Minibinder substitutions against chorismate--pyruvate lyase

The binder covers a patch of bacterial chorismate--pyruvate lyase where helices bearing both charged and hydrophobic side chains flank a short loop, next to a phenylalanine-rich stretch from later in the chain. All structures and binding outcomes here are computational predictions, and none is measured in an experiment.

Target sequence: MPKYFTTNRTSLLPKTKNKFPINISGNWIDSRDIKVNCPWLESWLLDAGSLTERLQTHCQTFRLEVIGYQKHPVAPKDALKINCNPNKIVIREVVLLGDDTPWVFAHTIIPQVLFENGCSNLAKLGDEPLSNVIFSDANFLRQPFELTTLEINNSLLSDLSISTSQILWGRRSVFKYKEHKMMIEEVFLPSSPAYAGLKNLN

Starting binder, 86 residues: MREEDLPPEDHEKFRQVMRLVEELNRSPRISAELRRVIKVGNHREFYVRINGMIVRFKGIGGRSIEKFFLRSFPREIRELIRRIAR

In silico complex, binder last:
């Protein structure tokens, strides 16, 4: 069984095309400039804390599947946003699953310099949640969120073999680590607890 | 959300959270608002939006201010939250 860089064939994800990076095609907007009409959903999108820890409170079995974790360049606009060399990047993409159901797709852009200049736990990260490294190291500082919606025909959904009739939401934040930055993008997938809270308000 | 919408045992925590929100908003650099109160088991979580992020304060019987939440804010905001929450 592959331990770090392949998906488990017992999940829905191994049925995809093995594309890497999948990416998130969104129109990222400062959270102050976009309205989230559901307070429950807003509380997920803007949660300053560990997403992994919160997801674990909503399921009996929490699992992470790594789609890929390897060197790959990024677009100049993403490199500019985190002030890095676009050709010196590691991309990590994972799916977080609650009770064997895909709940979050995460796409992380990590400048190679972070591996070289002091975050040794990042290099040791296999199939563990990235939040374990981030929230255990006081040098990481989260910057405010940007948000996007994703239409039902977004290529992310087809690449994950997920079908839905609802618009999905993603969030993005930059983490500052000393003089360096990395960026995490997360999409809440249709079965996520982030969407269930709306139905319980009535 | 009004205080009377909560059981009496949650009223003191509600007042504490609202004092925190009021004190934070006195700073011209801070925008804070109580967004939602949710029952989680036998306690309440108070969701406060602070400068575009949400911080979850646990209810009566325990208060957890995760170190990471505090480090995600500027020093003066962190000191203000600590002073009000204690």
């Amino acid at each position: 069984m592959p331990k770090y860089f392949t998906t488990n064939r017992t999940s829905l994800l191994p049925k995809t095309k093995n594309k890497f990076p999948i990416n998130i095609s969104g129109n990222w907007i400062d959270s102050r400039d976009i309205k989230v009409n559901c307070p429950w959903l807003e509380s997920w999108l803007l949660d300053a804390g560990s997403l992994t820890e919160r997801l674990q409170t909503h399921c009996q079995t929490f699992r992470l599947e790594v789609i890929g974790y390897q060197k790959h360049p990024v677009a100049p606009k993403d490199a500019l946003k985190i002030n890095c060399n676009p050709n010196k990047i590691v991309i990590r993409e994972v799916v977080l699953l609650g009770d064997d159901t895909p709940w979050v797709f995460a796409h992380t852009i990590i400048p190679q310099v972070l591996f070289e200049n002091g975050c040794s736990n990042l290099a040791k990260l296999g199939d563990e949640p990235l939040s374990n490294v981030i929230f255990s190291d006081a040098n990481f500082l989260r910057q405010p969120f940007e948000l996007t919606t994703l239409e039902i025909n977004n290529s992310l959904l087809s690449d994950l073999s997920i079908s839905t009739s609802q618009i999905l939401w993603g969030r993005r934040s930059v983490f500052k680590y000393k003089e360096h930055k990395m960026m995490i993008e997360e999409v809440f997938l249709p079965s996520s607890p982030a969407y269930a809270g709306l139905k319980n308000l009535n | 959300m009004r205080e009377e919408d909560l059981p009496p045992e949650d009223h003191e925590k509600f007042r504490q959270v609202m004092r925190l929100v009021e004190e934070l908003n006195r700073s011209p650099r801070i925008s804070a608002e109580l967004r939602r109160v949710i029952k989680v088991g036998n306690h309440r979580e108070f969701y406060v939006r602070i400068n575009g992020m949400i911080v979850r304060f646990k209810g009566i019987g325990g208060r957890s201010i995760e170190k990471f939440f505090l480090r995600s804010f500027p020093r003066e905001i962190r000191e203000l939250i600590r002073r009000i929450a204690r």

The binder's strands face target W40 through R54, while its second helix reaches toward target F135 and R142. Each variant is made from, and compared with, the best design so far, called the working design.

1. R56→N and F69→R. Binder R56, in strand 3, forms a salt bridge with target D47 and lies against target R54; F69, in helix 2, covers target A48 and G49. The pair is expected to hurt. No reliable bound arrangement emerges, and the two effects cannot be separated.

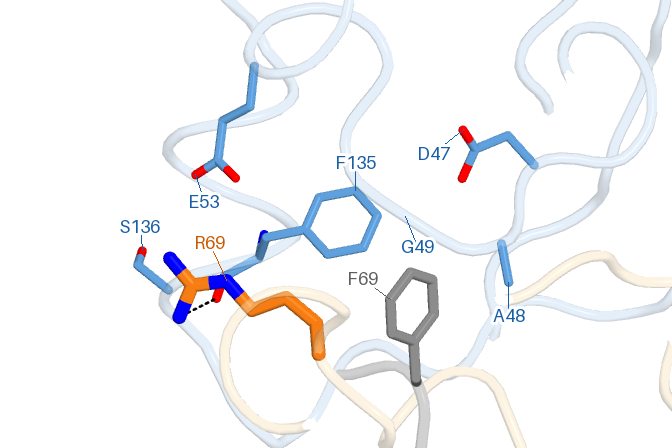
F69→R near target A48, G49 and E53, with the old side chain gray, the new one orange and target residues blue. In every panel, a dashed line is a polar contact in that particular model; the description keeps to bonds found in a majority of the models.

2. I54→A. Binder I54, in strand 3, rests against target E42, S43 and L46 and makes backbone hydrogen bonds to L46 and A48. Alanine is predicted to weaken binding. The binder's placement becomes uncertain, suggesting that the backbone pairing needs side-chain packing to support it.

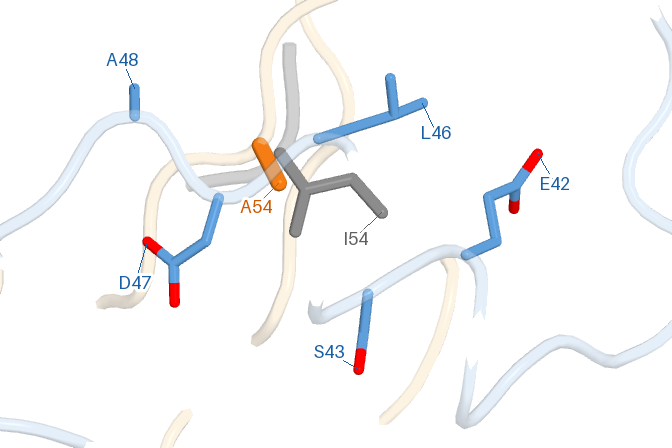
I54→A beside target E42, S43 and L46.

3. I54→G and R56→A. These replace the binder side chains that meet target L46 and D47, respectively. Together they are predicted to be very harmful. The model cannot place the binder with confidence, plausibly because packing and a salt bridge vanish while glycine loosens the strand.

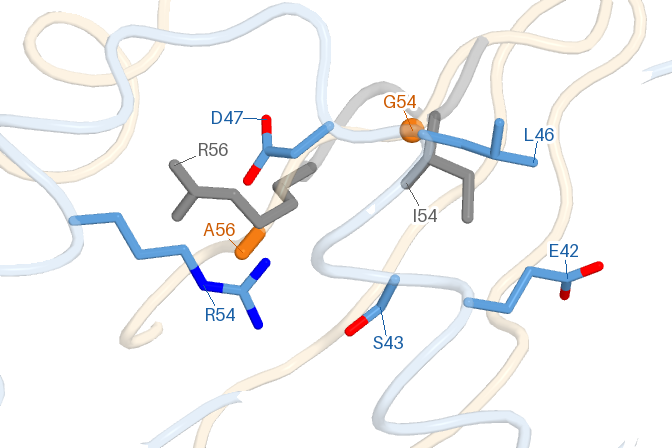
I54→G and R56→A with target L46, D47 and R54.

4. F68→S. Binder F68, in helix 2, touches target I134, F135, F140, R142 and F175. Serine is predicted to strengthen binding and enters the working design. S68 still touches F135, but the binder shifts: its R71 packs against F135 and hydrogen-bonds to that residue's backbone, and its S72 bonds to the backbone of target A48. The bulky ring may have kept the helix from seating this way.

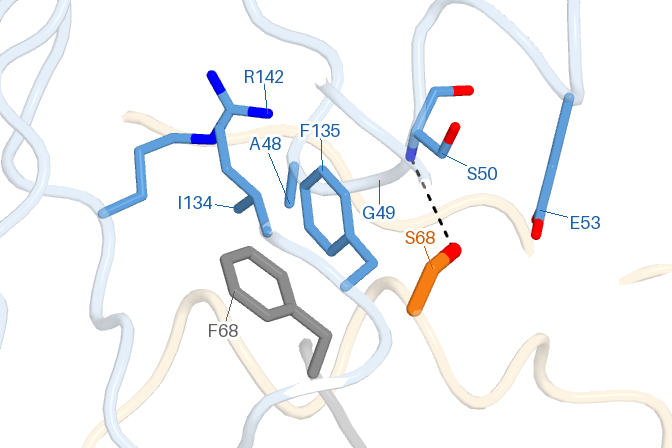
F68→S near target I134, F135 and R142.

5. I54→K. The binder's isoleucine nestles among target E42, S43 and L46. Lysine is expected to hurt badly. No dependable pose results, even with acidic E42 nearby; a flexible, charged chain is probably a poor replacement for a branched hydrophobic one.

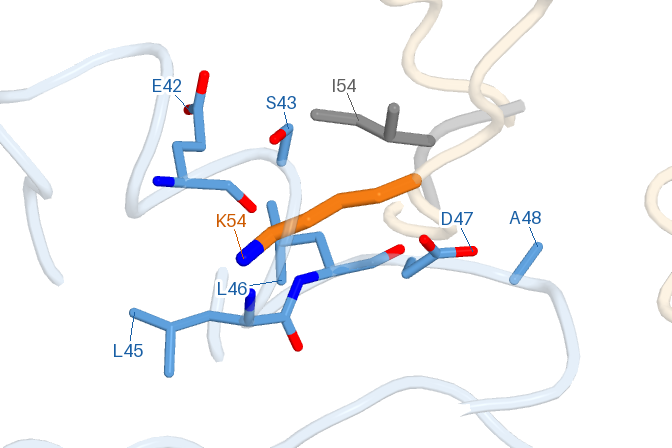
I54→K, laid onto the earlier design's pose, with target E42, S43 and L46.

6. S72→L. Binder S72, in helix 2, hydrogen-bonds to target R142 and the A48 backbone. The substitution is predicted to be harmful. Leucine reaches target F135, F140, R142 and F175 and makes a backbone bond to R142, but binder S68 leaves F135 and binder F69 leaves A48. The added bulk seems to unseat its neighbours.

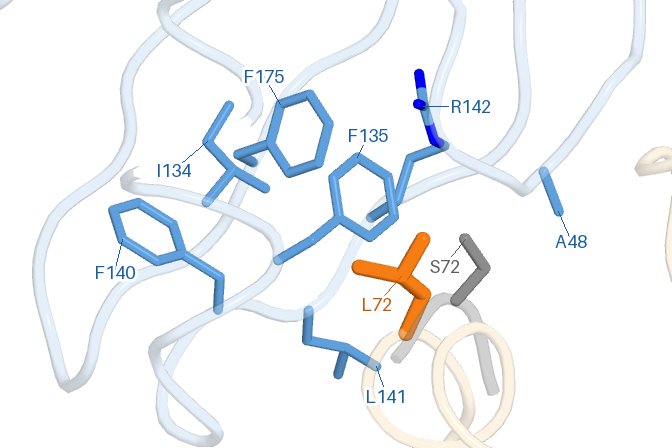
S72→L among target F135, F140, R142 and F175.

7. F69→K. The binder's ring lies over target A48 and G49. Lysine here is predicted to weaken binding. It forms a salt bridge with target E53 and touches F135, while binder I54 loses target E42 and binder S68 loses F135. The charge pair apparently does not repay the disturbed packing.

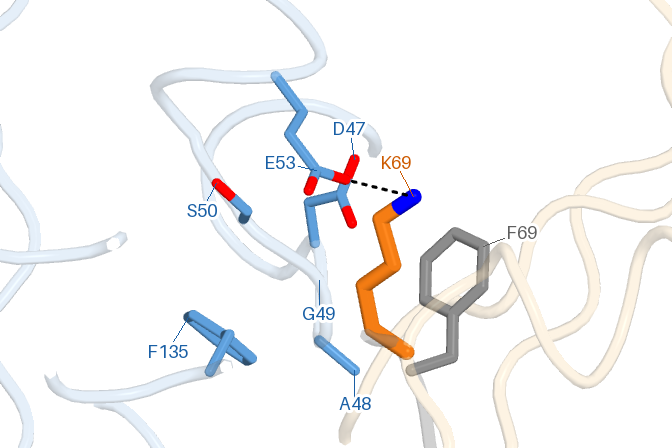
F69→K near target G49, E53 and F135.

8. F69→P. The same ring over target A48 and G49 gives way to proline, which is expected to hurt. P69 touches target F135 instead, and binder S68 loses that contact. Proline may also distort the helix.

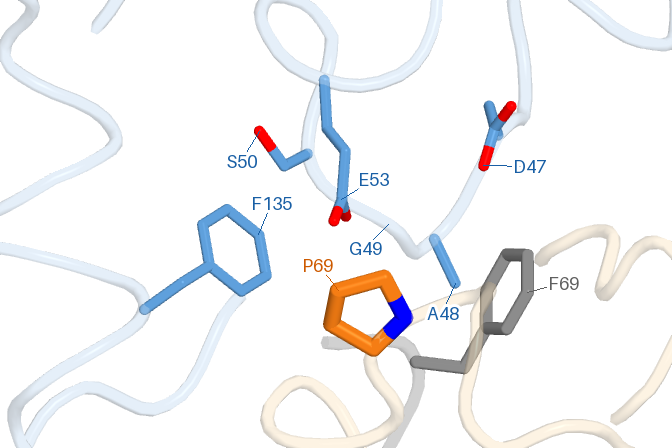
F69→P with target A48, G49 and F135.

9. I54→V and R56→E. Binder I54 meets target E42, S43 and L46, and R56 pairs with target D47. This combination is predicted to weaken binding greatly. It has no well-defined pose. Glutamate could repel D47 and valine could underfill the site, but neither is tested alone.

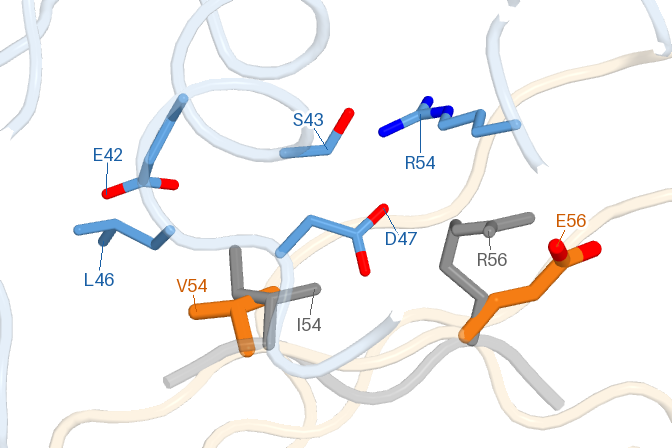
I54→V and R56→E, laid onto the earlier design's pose, near target L46, D47 and R54.

10. R49→E. Binder R49, in strand 2, forms a salt bridge with target E42. Reversing the charge is expected to hurt. E49 finds no lasting partner, probably because E42 repels it, and binder R71 loses its hydrogen bond to target F135.

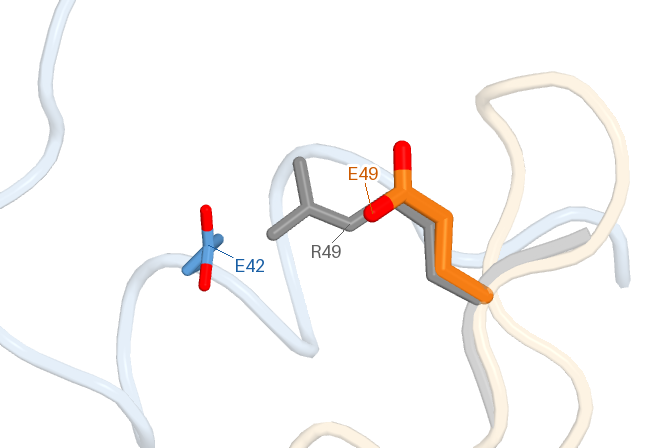
R49→E beside target E42.

11. S68→G and S72→D. Binder S68 touches target F135, and S72 bonds to target A48 and R142. The pair is predicted to be harmful. Glycine makes no consistent contact, and aspartate lies against R142 without serine's hydrogen bonds. Either those losses or a floppier helix could be responsible.

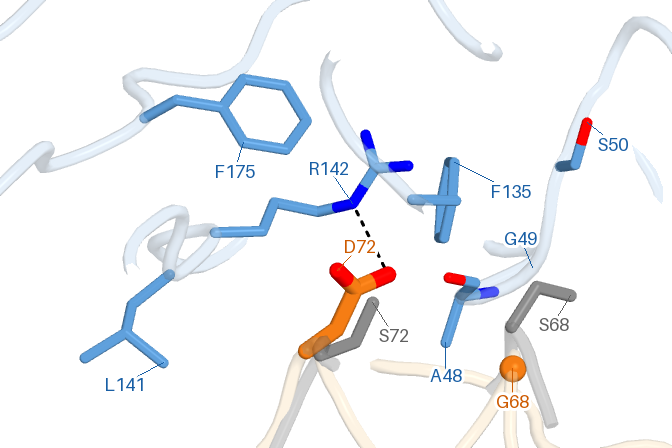
S72→D and S68→G near target A48, F135 and R142.

12. V55→Y and R71→Y. Binder V55, in strand 3, grazes target A48; R71 bonds to the target F135 backbone. Predicted binding is about the same, and neither substitution is kept. Y55 packs against A48, Y71 against target S136 and A138, and binder K58 pairs with target E53. These gains may be offset as binder F69 and S72 lose contacts with the target's A48 loop.

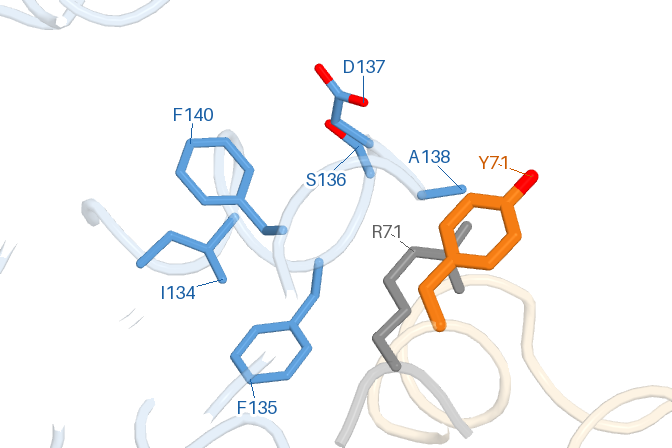
R71→Y near target F135, S136 and A138.

13. R36→G. Binder R36, in strand 1, leans on target P39. Glycine is predicted to strengthen binding substantially and is carried forward. It only brushes P39, while binder R49 gains a hydrogen bond to the target S31 backbone and binder E66 no longer sits close to the like charge of target E53. Relief of crowding is one possible explanation.

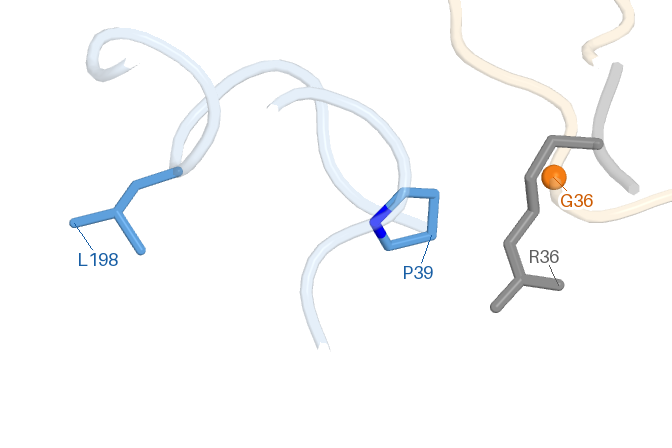
R36→G beside target P39 and L198.

14. I38→V and F69→Q. Binder I38, in strand 1, contacts target W40 and N200, and F69 rests on target A48. The pair is expected to help, and both join the working design. V38 skims target P39 and W40, Q69 meets target G49, and binder S68 gains G49 packing and a bond to the target S50 backbone, although the S31 bond goes and E66 again nears E53. The helix may fit the loop better, but neither substitution can be credited alone.

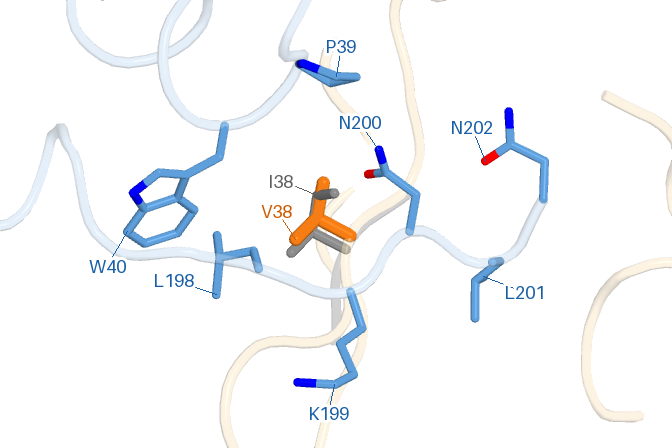
I38→V near target P39, W40 and N200.

15. V37→I. Binder V37, in strand 1, has no persistent target contact. The substitution is predicted to be harmless, without a clear benefit, and is not kept. Isoleucine finds no steady partner either, which probably explains the indifference.

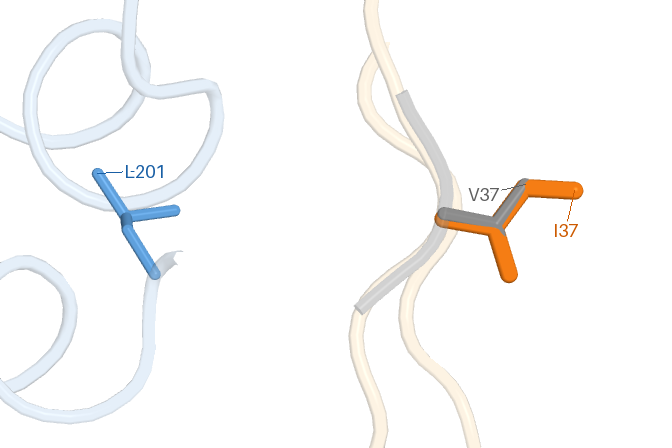
V37→I with target L201.

16. R56→Y. Binder R56 pairs with target D47 and lies along target R54 despite their like charges. Tyrosine is expected to hurt severely. It scarcely reaches either residue, and binder S68 loses its hold on target G49 and S50. The missing salt bridge is the likely cause, consistent with the earlier variants at this position.

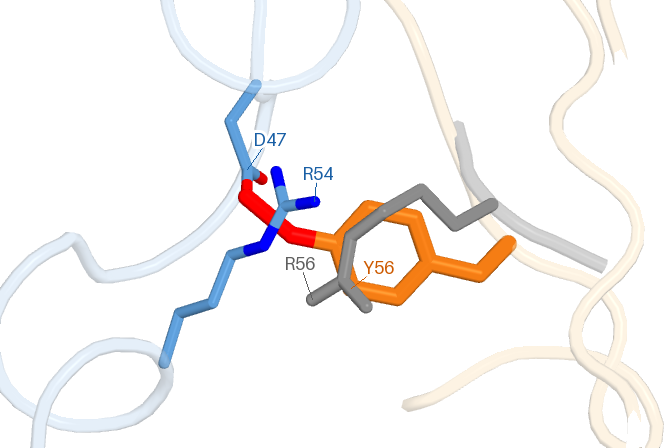
R56→Y beside target D47 and R54.

17. R56→Y and S68→F. Binder R56 pairs with target D47, while S68 touches target G49, S50 and F135 and hydrogen-bonds to S50 and E53. This variant is predicted to be very harmful. Both rings make only glancing contact. R56→Y alone carries a large predicted penalty, so phenylalanine's share is unclear.

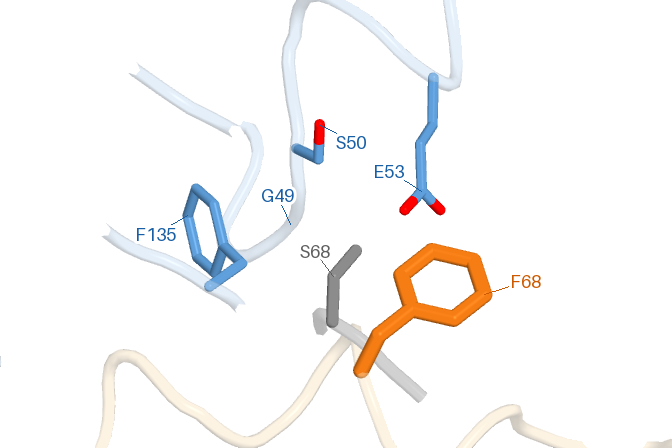
S68→F near target G49, S50, E53 and F135.

18. V38→R. Binder V38 lightly touches target P39 and W40. Arginine is predicted to weaken binding. It packs against W40, and binder S72 bonds to target R142, but binder Y47, S68 and R71 lose packing on target P39, G49 and F135, respectively. A long side chain here may nudge the whole binder.

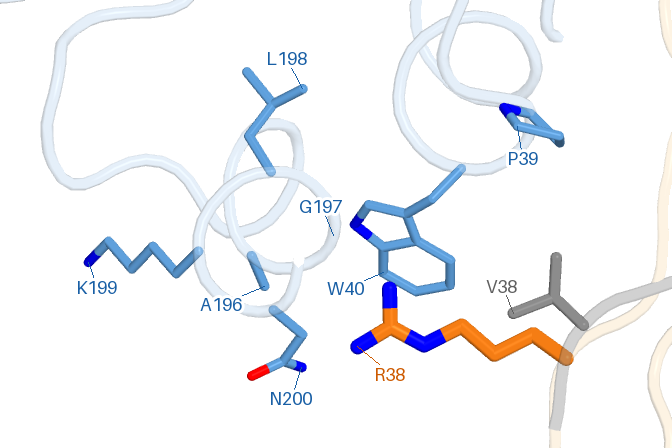
V38→R near target P39, W40 and N200.

The best design overall is variant 14, which carries R36→G, I38→V, F68→S and F69→Q. It has a confidently modelled interface and is predicted to bind far better than the start.

Final sequence: MREEDLPPEDHEKFRQVMRLVEELNRSPRISAELRGVVKVGNHREFYVRINGMIVRFKGIGGRSIEKSQLRSFPREIRELIRRIAR

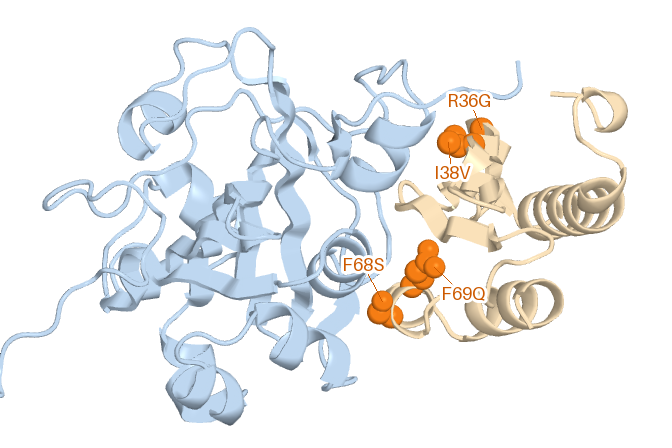
The final complex, with the target pale blue, the binder pale orange and side chains that differ from the start as orange spheres.

For this target, the predictions favor a binder strand paired with the backbone of target L46 and A48, with isoleucine at binder position 54 for hydrophobic packing and arginine at 56 facing target D47. Binder R49 and R35 complement target E42. Binder Y47 covers target P39, W40 and S43, and binder M53 covers target A48, R142 and F145, although R35, Y47 and M53 are never varied.

Along binder helix 2, the predictions favor small hydrogen-bonding serines at 68 and 72, with R71 reaching the target backbone at F135 and D137. In strand 1 they prefer glycine at 36, and valine at 38 in combination with glutamine at 69. They argue against shrinking or charging position 54, replacing R56, making 49 acidic, putting arginine at 38, or placing lysine or proline at 69. Large hydrophobic side chains at 68 or 72 are also disfavored, even when they reach the target's phenylalanines.